# Editing an antibody against a DUF4440 protein

The target is a DUF4440 domain-containing protein from Silvanigrella, possibly a single domain of it: MTENLKLIEHIKGLEERLLQPFVRCSKKELETLLAEEFIEYASSGHIFNKLEIINALLEEVEVHYKLEKFNINKMSEEIILANYVAVKNDKFYSLRTSIWKYINDKWQIIFHQGTNCSR

The starting binder is an antibody Fv: VH: EVQLVQSGAEVKKPGSSVKVSCKASGYTFTLYFMNWVRQAPGQGLEWMGEIDLDDGETFYAQKFQGRVTITADKSTSTAYMELSSLRSEDTAVYYCARREEGDYSDNYFDYWGQGTTVTVSS VL: DIQMTQSPSSLSASVGDRVTITCRISENIRRALAWYQQKPGKAPKLLIYAASILQDGVPSRFSGSGSGTDFTLTISSLQPEDFATYYCQHRYNGLYTFGQGTKLEIK

Backbone model:
């Protein structure tokens, strides 16, 4: 497995963890994955910071996501751009963009954006 | 600019049916749900049902199950609500209301039509 | 069946007053609660969603709080244009329910 393929699988694994119901309802898990400067442009058009996202996720009704068309662009050794399609509850499609940064020996997400779309 | 424009007022006899339209503009119609909410004179708001504007799946309040039919026409960006076997207590203002499917925001009606008055009188 | 109660059913207040309206629900709905304003002869208007998030274009004097079963809408300094009826609304098991409304009259 090439270094690039290993990095793709690692970042995809982190995105999949953020989408798992048990991670989304765990402040401890979320603080591990979210950078302090995290910003989300939600599919609703609202802008959330880290604290607001943790609070929103802790109160969220359980949802199921599937990732499709996952791709990364290595912007630097410390910055990864990820793009994919998320399928919520086997029905609702959205385009997703994330930026991951290598900080203190781990990858943390610093930006996420969702855009609703049709299949 | 998001707009929901409803059809005009209706006067109906008991036992008949009414069909109200709601034409949407200013957004991608199929990415949303359309809901129908009524308000009898001097009363509060009562949810009737919703339709997924992408696949046509409907959900109805139990009170209206069997009497209400919600449909949509994607080509005209228009939703419809038909209420059958009308009774005098069905006299109300009927609203269409849009609901988004999105992260953290999927339980609320962000835009409403102007309302359609339906009067059922014997 | 879920019971939903707004308090008070009506109130009168003066411009500049702090006004509080409550909504109590018989089941834990976490933060899945919205507040609407309806002026006479008009459609309802969304003010607050997810218990505390202001809809775009809503004045900052409006705020929402609560989670679980007890929720509050607050107007920090009442303005003449705030004369209206206010409704809470929640979703439970795919069904939507509105509170009975609170009519706010400005003295």
């Amino acid at each position: 497995m090439t270094e690039n393929l290993k990095l793709i699988e690692h970042i995809k694994g982190l995105e999949e963890r953020l989408l798992q119901p048990f991670v989304r309802c765990s402040k401890k898990e979320l603080e591990t994955l979210l950078a302090e400067e995290f910003i989300e442009y939600a599919s609703s058009g609202h802008i959330f910071n880290k604290l607001e996202i943790i609070n929103a996720l802790l109160e969220e009704v359980e949802v199921h996501y599937k990732l499709e068309k996952f791709n990364i662009n290595k912007m630097s050794e410390e910055i990864i751009l990820a793009n994919y399609v998320a399928v919520k509850n086997d029905k609702f499609y959205s385009l997703r963009t994330s930026i991951w940064k290598y900080i203190n020996d781990k990858w943390q997400i610093i930006f996420h954006q969702g855009t609703n779309c049709s299949r | 600019e998001v707009q929901l424009v409803q059809s005009g007022a209706e006067v109906k006899k008991p036992g008949s049916s009414v069909k109200v339209s709601c034409k949407a503009s200013g957004y991608t119609f199929t990415l949303y749900f359309m809901n129908w909410v009524r308000q009898a004179p001097g009363q509060g708001l009562e949810w009737m049902g919703e339709i997924d504007l992408d696949d046509g799946e409907t959900f109805y309040a139990q009170k209206f199950q069997g009497r209400v039919t919600i449909t949509a026409d994607k080509s005209t960006s228009t939703a419809y609500m038909e209420l059958s076997s009308l009774r005098s207590e069905d006299t109300a203002v009927y609203y269409c209301a849009r609901r988004e499917e999105g992260d953290y925001s999927d339980n609320y009606f962000d835009y409403w039509g102007q309302g359609t008055t339906v009067t059922v009188s014997s | 069946d879920i019971q939903m109660t707004q308090s008070p059913s009506s109130l009168s207040a003066s411009v500049g007053d702090r006004v509080t309206i409550t909504c109590r629900i018989s089941e834990n709905i976490r933060r899945a609660l919205a507040w609407y304003q309806q002026k006479p002869g008009k459609a309802p208007k969304l003010l607050i969603y997810a218990a505390s998030i202001l809809q775009d274009g809503v004045p900052s004097r409006f705020s929402g709080s609560g989670s679980g079963t007890d929720f509050t809408l607050t107007i920090s300094s009442l303005q003449p244009e705030d004369f209206a009826t206010y409704y809470c609304q929640h979703r439970y098991n795919g069904l939507y329910t509105f509170g009975q409304g609170t009519k706010l009259e400005i003295k």

The site runs from a helix bearing Ile53, Ala56 and Leu57 across strands bearing Glu40, Lys88, Lys91, Phe92 and Arg96. Binder residues are prefixed H: (heavy) or L: (light), and target residues have no prefix. Numbering is sequential along each chain.

Nothing here was measured: all structures and effects on binding are computed. Each step is compared with the working design, the best so far.

## Step 1

Problem: H:Leu31 rests against Asn116 and Cys117, and H:Glu100 against Ser44. What happens with histidine in place of H:Leu31 and aspartate in place of H:Glu100?

Solution: Predicted binding is reduced, and both edits are dropped. The complex cannot be modelled reliably, which leaves the cause open.

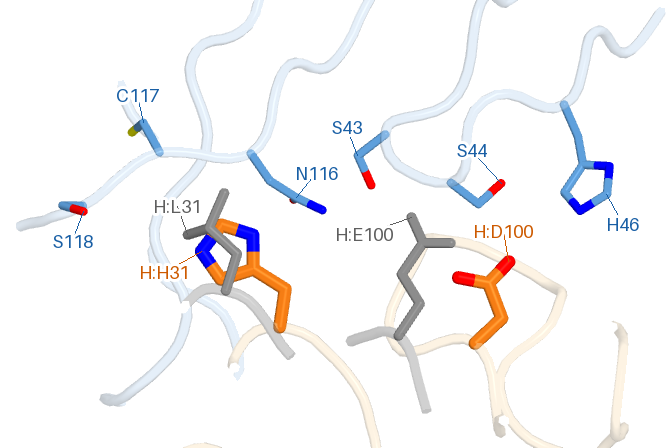
Histidine at H:31 and aspartate at H:100 near Ser44, Asn116 and Cys117, with old side chains gray, new ones orange and target residues blue. Only one of the repeated predictions is pictured each time, with dashes for its possible hydrogen bonds; the discussion ignores those that don't recur across predictions.

## Step 2

Problem: H:Asp52, in CDR-H2, forms a salt bridge with Lys91, while H:Ser105 grazes Ser44. How do tyrosine in place of H:Asp52 and asparagine in place of H:Ser105 fare?

Solution: The pair comes out ahead in the prediction and is kept. H:Tyr52 lies against Lys91 and Phe92, whereas H:Asn105 makes no lasting contact. With two other acids already serving Lys91, a ring may offer more than a third charge.

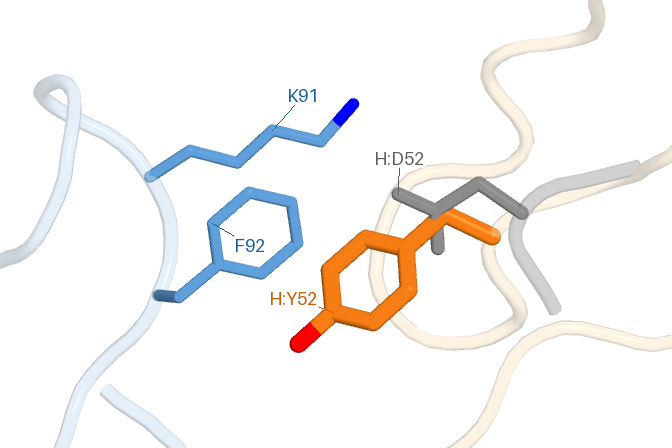
Tyrosine at H:52 beside Lys91 and Phe92.

## Step 3

Problem: In CDR-H3, H:Glu101 pairs with Lys88, touches Phe92 and makes a backbone hydrogen bond to Asn116. H:Asp103 pairs with Arg96 and hydrogen-bonds to Ser43 and Tyr65, close to the like-charged Glu40. What about phenylalanine in place of H:Glu101 and glutamate in place of H:Asp103?

Solution: Predicted binding is greatly reduced, so neither stays. No trustworthy pose emerges, but losing the charge opposite Lys88 is a plausible cause.

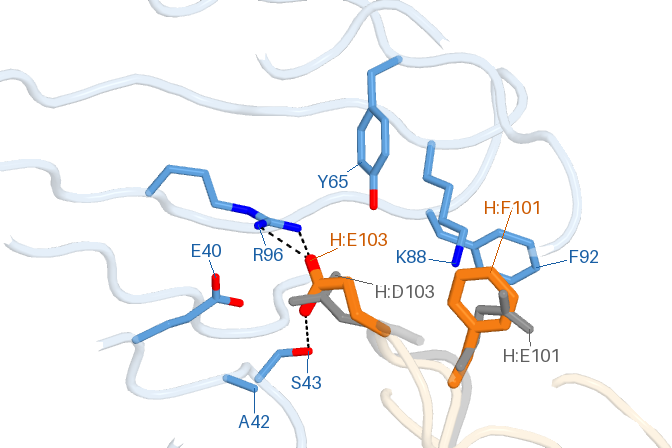
Phenylalanine at H:101 and glutamate at H:103 near Lys88, Phe92 and Arg96.

## Step 4

Problem: H:Asp55 pairs with Lys91, and L:Arg30 leans on Glu59. What follows from arginine in place of H:Asp55 and lysine in place of L:Arg30?

Solution: The edits are expected to hurt and are discarded. H:Arg55 hydrogen-bonds to the Lys91 backbone, and H:Tyr52 loses its packing on that lysine. L:Lys30 keeps Glu59 and reaches the Glu60 backbone. A positive charge beside Lys91 may be the problem.

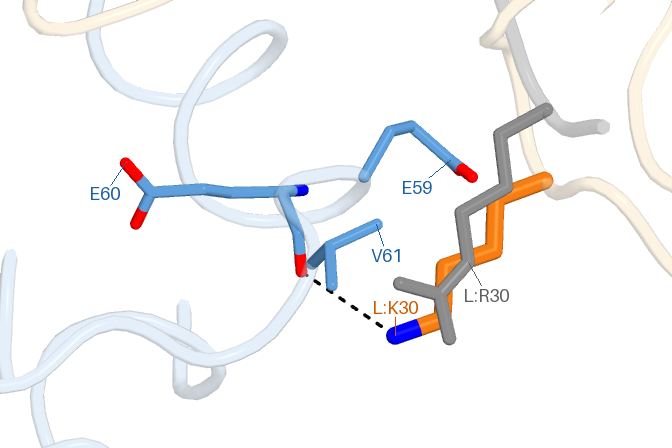
Lysine at L:30 beside Glu59 and Glu60.

## Step 5

Problem: H:Asp55 still pairs with Lys91, H:Tyr108 brushes Ser44, and L:Ile53 touches His46. What is the effect of valine in place of both H:Asp55 and H:Tyr108, with tryptophan in place of L:Ile53?

Solution: Predicted binding is essentially unchanged, and the working design stands. Neither valine holds a contact, but L:Trp53 covers His46 and Phe48. The H:Asp55 salt bridge may be dispensable, or the added packing may offset its loss.

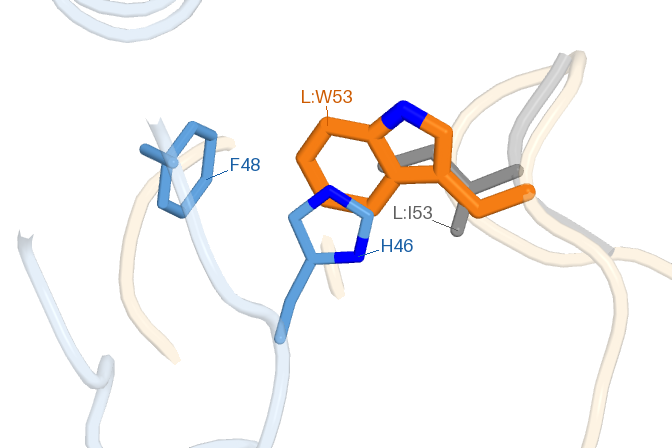
Tryptophan at L:53 beside His46 and Phe48.

## Step 6

Problem: H:Leu31 contacts Asn116 and Cys117, and H:Asp103 binds Arg96, Ser43 and Tyr65. Where do isoleucine in place of H:Leu31 and tyrosine in place of H:Asp103 lead?

Solution: The combination is predicted to be neutral and is not adopted. H:Ile31 adds Ser118. H:Tyr103 packs against Ala42, Ser43, Arg96 and Gly114 and hydrogen-bonds to the backbone of Gly114 and Thr115, perhaps compensating for the lost salt bridge.

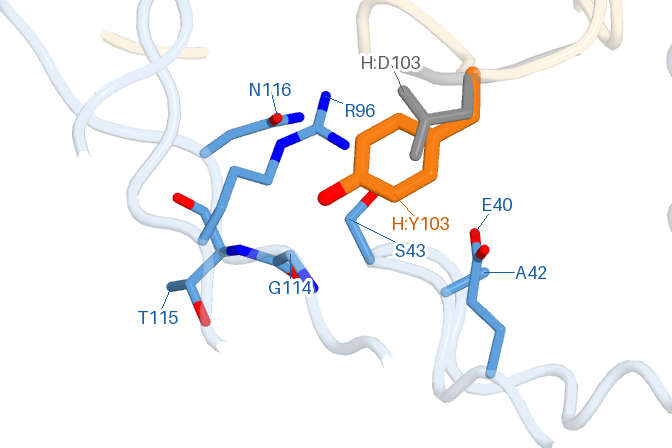
Tyrosine at H:103 among Ala42, Ser43, Arg96 and Gly114.

## Step 7

Problem: H:Tyr52 lies on Lys91 and Phe92. H:Tyr104 hydrogen-bonds to Glu40 and nestles against Phe48, Ile53, Ala56 and Leu57. How about histidine in place of H:Tyr52 and phenylalanine in place of H:Tyr104?

Solution: This version comes out behind in the prediction, so both tyrosines remain. H:His52 keeps the same partners. H:Phe104 retains the hydrophobic contacts and adds Ala42, but has no hydroxyl for Glu40, a likely cost.

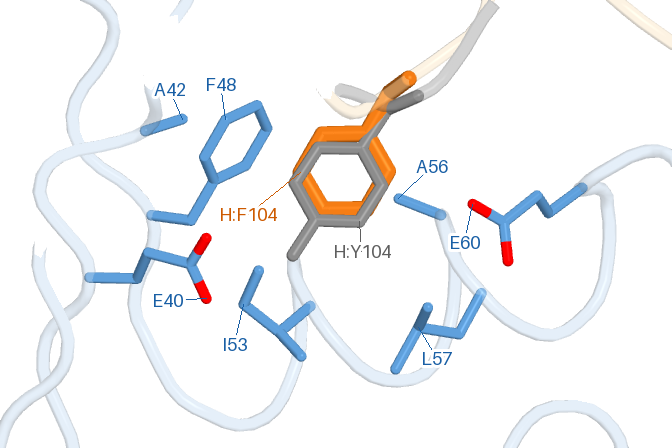
Phenylalanine at H:104 among Glu40, Phe48, Ile53 and Leu57.

## Step 8

Problem: H:Leu31 sits on Asn116 and Cys117, while H:Glu101 engages Lys88, Phe92 and Asn116. What do asparagine in place of H:Leu31 and tyrosine in place of H:Glu101 do?

Solution: They are predicted to be strongly deleterious and are rejected. The pose is too uncertain to read. As in step 3, a ring replaces the acid facing Lys88, suggesting that this charge matters.

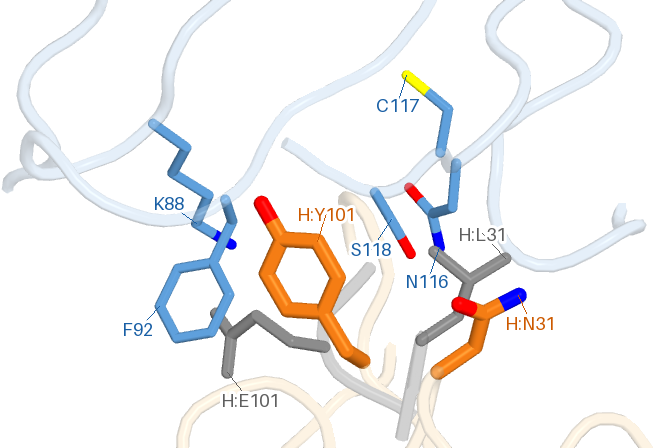
Asparagine at H:31 and tyrosine at H:101 near Lys88, Phe92 and Asn116.

## Step 9

Problem: H:Leu31 packs against Asn116 and Cys117, and the framework residue L:Tyr49 skims His46. What comes of tyrosine in place of H:Leu31 and threonine in place of L:Tyr49?

Solution: Predicted binding is reduced, and the working design is retained. H:Tyr31 only grazes Asn116, L:Thr49 has no stable partner, and L:Arg30 moves from Glu59 to Leu58. A ring may fit H:31 less well than a branched aliphatic chain.

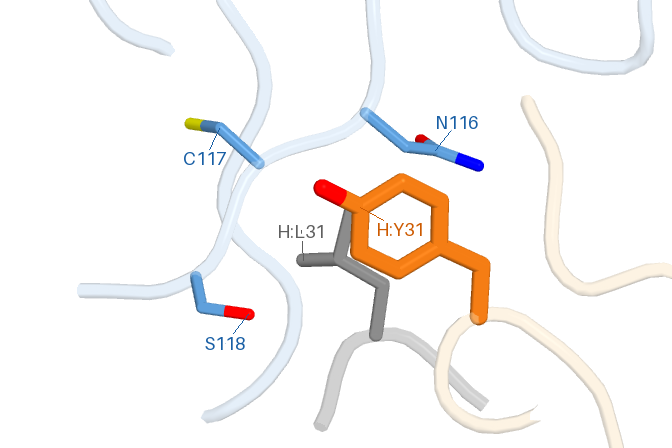
Tyrosine at H:31 near Asn116, Cys117 and Ser118.

## Step 10

Problem: H:Gly102 hydrogen-bonds to Lys88 through its backbone, while H:Leu53 and H:Asp106 currently hold no steady contact. What happens with proline in place of H:Leu53, tyrosine in place of H:Gly102 and glutamate in place of H:Asp106?

Solution: Predicted binding is improved, and all three are carried forward. H:Tyr102 keeps the backbone bond, packs against Ala42, Ser43, Arg96 and Gly114, and hydrogen-bonds to Glu40 and Arg96. The other two gain no firm contact, so filling this space probably contributes, although the edits are not separated.

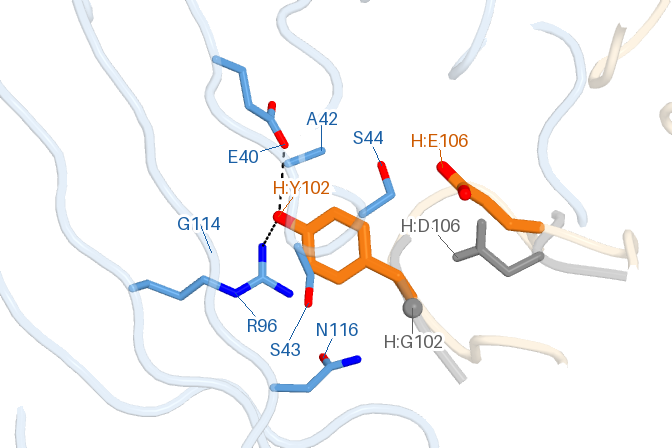
Tyrosine at H:102 and glutamate at H:106, with Glu40, Ala42, Arg96 and Gly114.

## Step 11

Problem: H:Tyr102 now sits between Ala42 and Arg96, H:Asp103 binds Arg96 and Tyr65, and H:Asn105 is unengaged. What about asparagine in place of H:Tyr102, tryptophan in place of H:Asp103 and phenylalanine in place of H:Asn105?

Solution: The trio comes out far behind in the prediction and is dropped. H:Asn102 touches Ser44 and keeps the Lys88 bond, H:Trp103 meets Leu19, Tyr65, Ala86 and Arg96, and H:Phe105 finds Phe48. This packing apparently cannot replace the tyrosine's contacts and the salt bridge together.

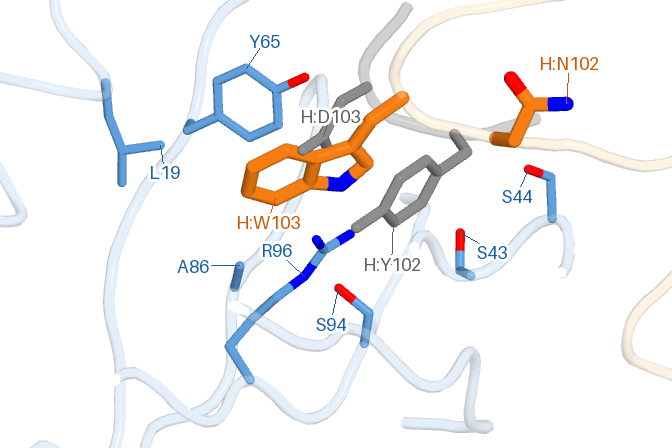
Asparagine at H:102 and tryptophan at H:103 near Leu19, Ser44, Tyr65 and Arg96.

## Step 12

Problem: H:Glu100 hydrogen-bonds to Ser43, Ser44 and Asn116, H:Tyr102 links Glu40 and Arg96, and L:Arg30 lightly touches Leu58 and Glu59. How do tryptophan in place of H:Glu100, glutamate in place of H:Tyr102 and tyrosine in place of L:Arg30 fare?

Solution: They are expected to hurt badly, and none is kept. The pose shifts: H:Trp100 merely rests on Ser44, H:Glu102 bonds to Ser44 and Lys88, and L:Tyr30 lies on Glu59. Losing the H:Glu100 hydrogen bonds and the H:Tyr102 packing probably unseats the loop.

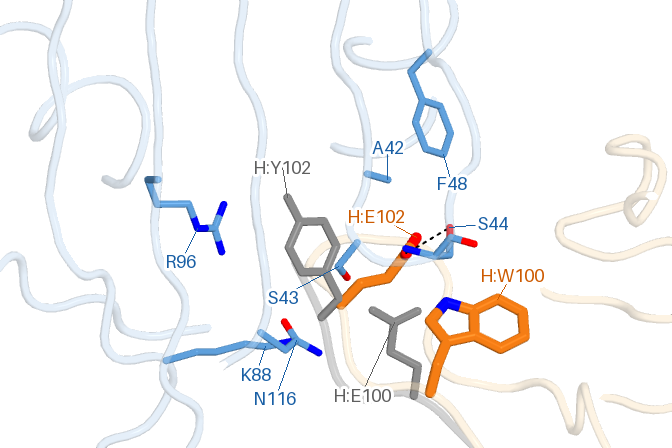
Tryptophan at H:100 and glutamate at H:102 near Ser43, Ser44 and Lys88.

## Step 13

Problem: Neither H:Asn105 nor L:Tyr96 holds a steady contact with the target. What results from serine in place of H:Asn105, restoring the original, and phenylalanine in place of L:Tyr96?

Solution: The pair is predicted to be beneficial and joins the working design. Neither new residue engages the target, so contacts do not explain the gain.

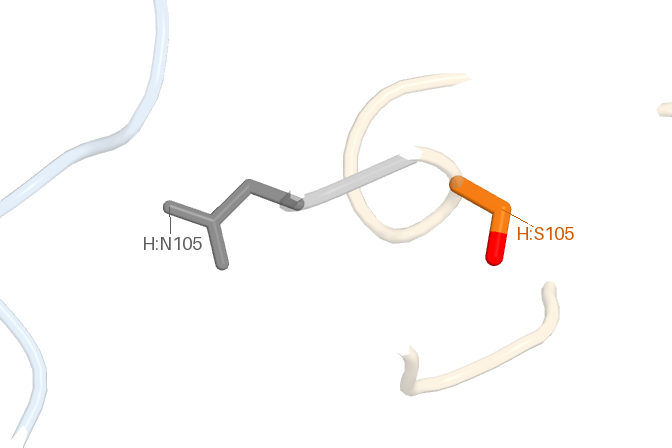
Serine at H:105, with the old binder overlaid on the new pose and no target residue near enough to draw.

## Step 14

Problem: H:Tyr104 bonds to Glu40 and packs against Phe48, Ile53, Ala56 and Leu57, while L:Ala32 grazes Glu59. What follows from methionine in place of H:Tyr104 and glycine in place of L:Ala32?

Solution: Predicted binding is reduced, so both are discarded. H:Met104 loses Glu40 and Leu57, L:Gly32 still grazes Glu59, and H:Tyr102 loses its Lys88 bond. As in step 7, the missing hydroxyl may matter.

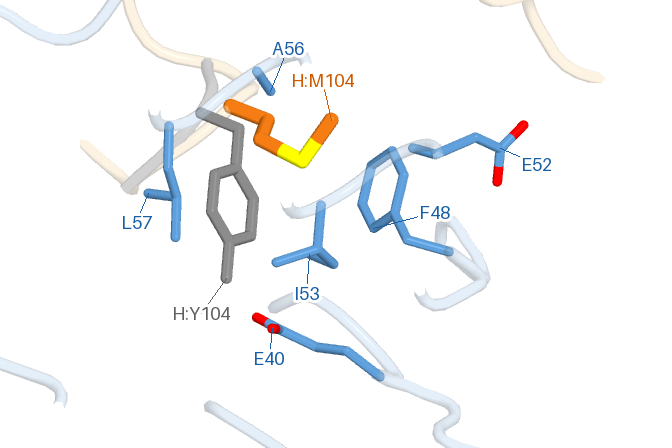
Methionine at H:104 among Glu40, Phe48, Ile53 and Ala56.

## What this target wants

The best design is the one from step 13: VH: EVQLVQSGAEVKKPGSSVKVSCKASGYTFTLYFMNWVRQAPGQGLEWMGEIYPDDGETFYAQKFQGRVTITADKSTSTAYMELSSLRSEDTAVYYCARREEYDYSENYFDYWGQGTTVTVSS VL: DIQMTQSPSSLSASVGDRVTITCRISENIRRALAWYQQKPGKAPKLLIYAASILQDGVPSRFSGSGSGTDFTLTISSLQPEDFATYYCQHRYNGLFTFGQGTKLEIK

It carries H:Tyr52, H:Pro53, H:Tyr102, H:Glu106 and L:Phe96. It comes out far ahead of the start in the prediction, with a moderately confident interface.

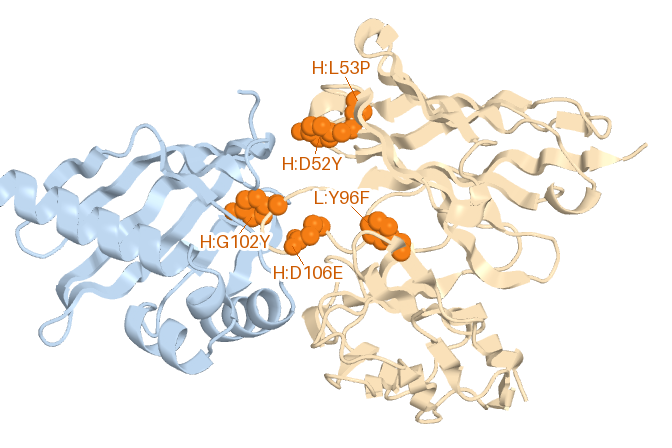
The final complex, with the target pale blue, the binder pale orange and changed side chains as orange spheres.

The predictions favor an interface carried by CDR-H3: tyrosines at H:102 and H:104 that combine packing with hydrogen bonds to Glu40, glutamate at H:100 for Ser43 and Ser44, and glutamate at H:101 for Lys88, which H:Glu106 also reaches in the final model. Facing Arg96, H:103 suits aspartate, though tyrosine was tolerated while H:102 was glycine. Around this core, they favor tyrosine at H:52 against Lys91 and Phe92, and leucine or isoleucine at H:31.

Since edits always came in groups, each preference is an inference. The predictions argue against rings at H:100 or H:101, a positive charge at H:55, and giving up either central tyrosine.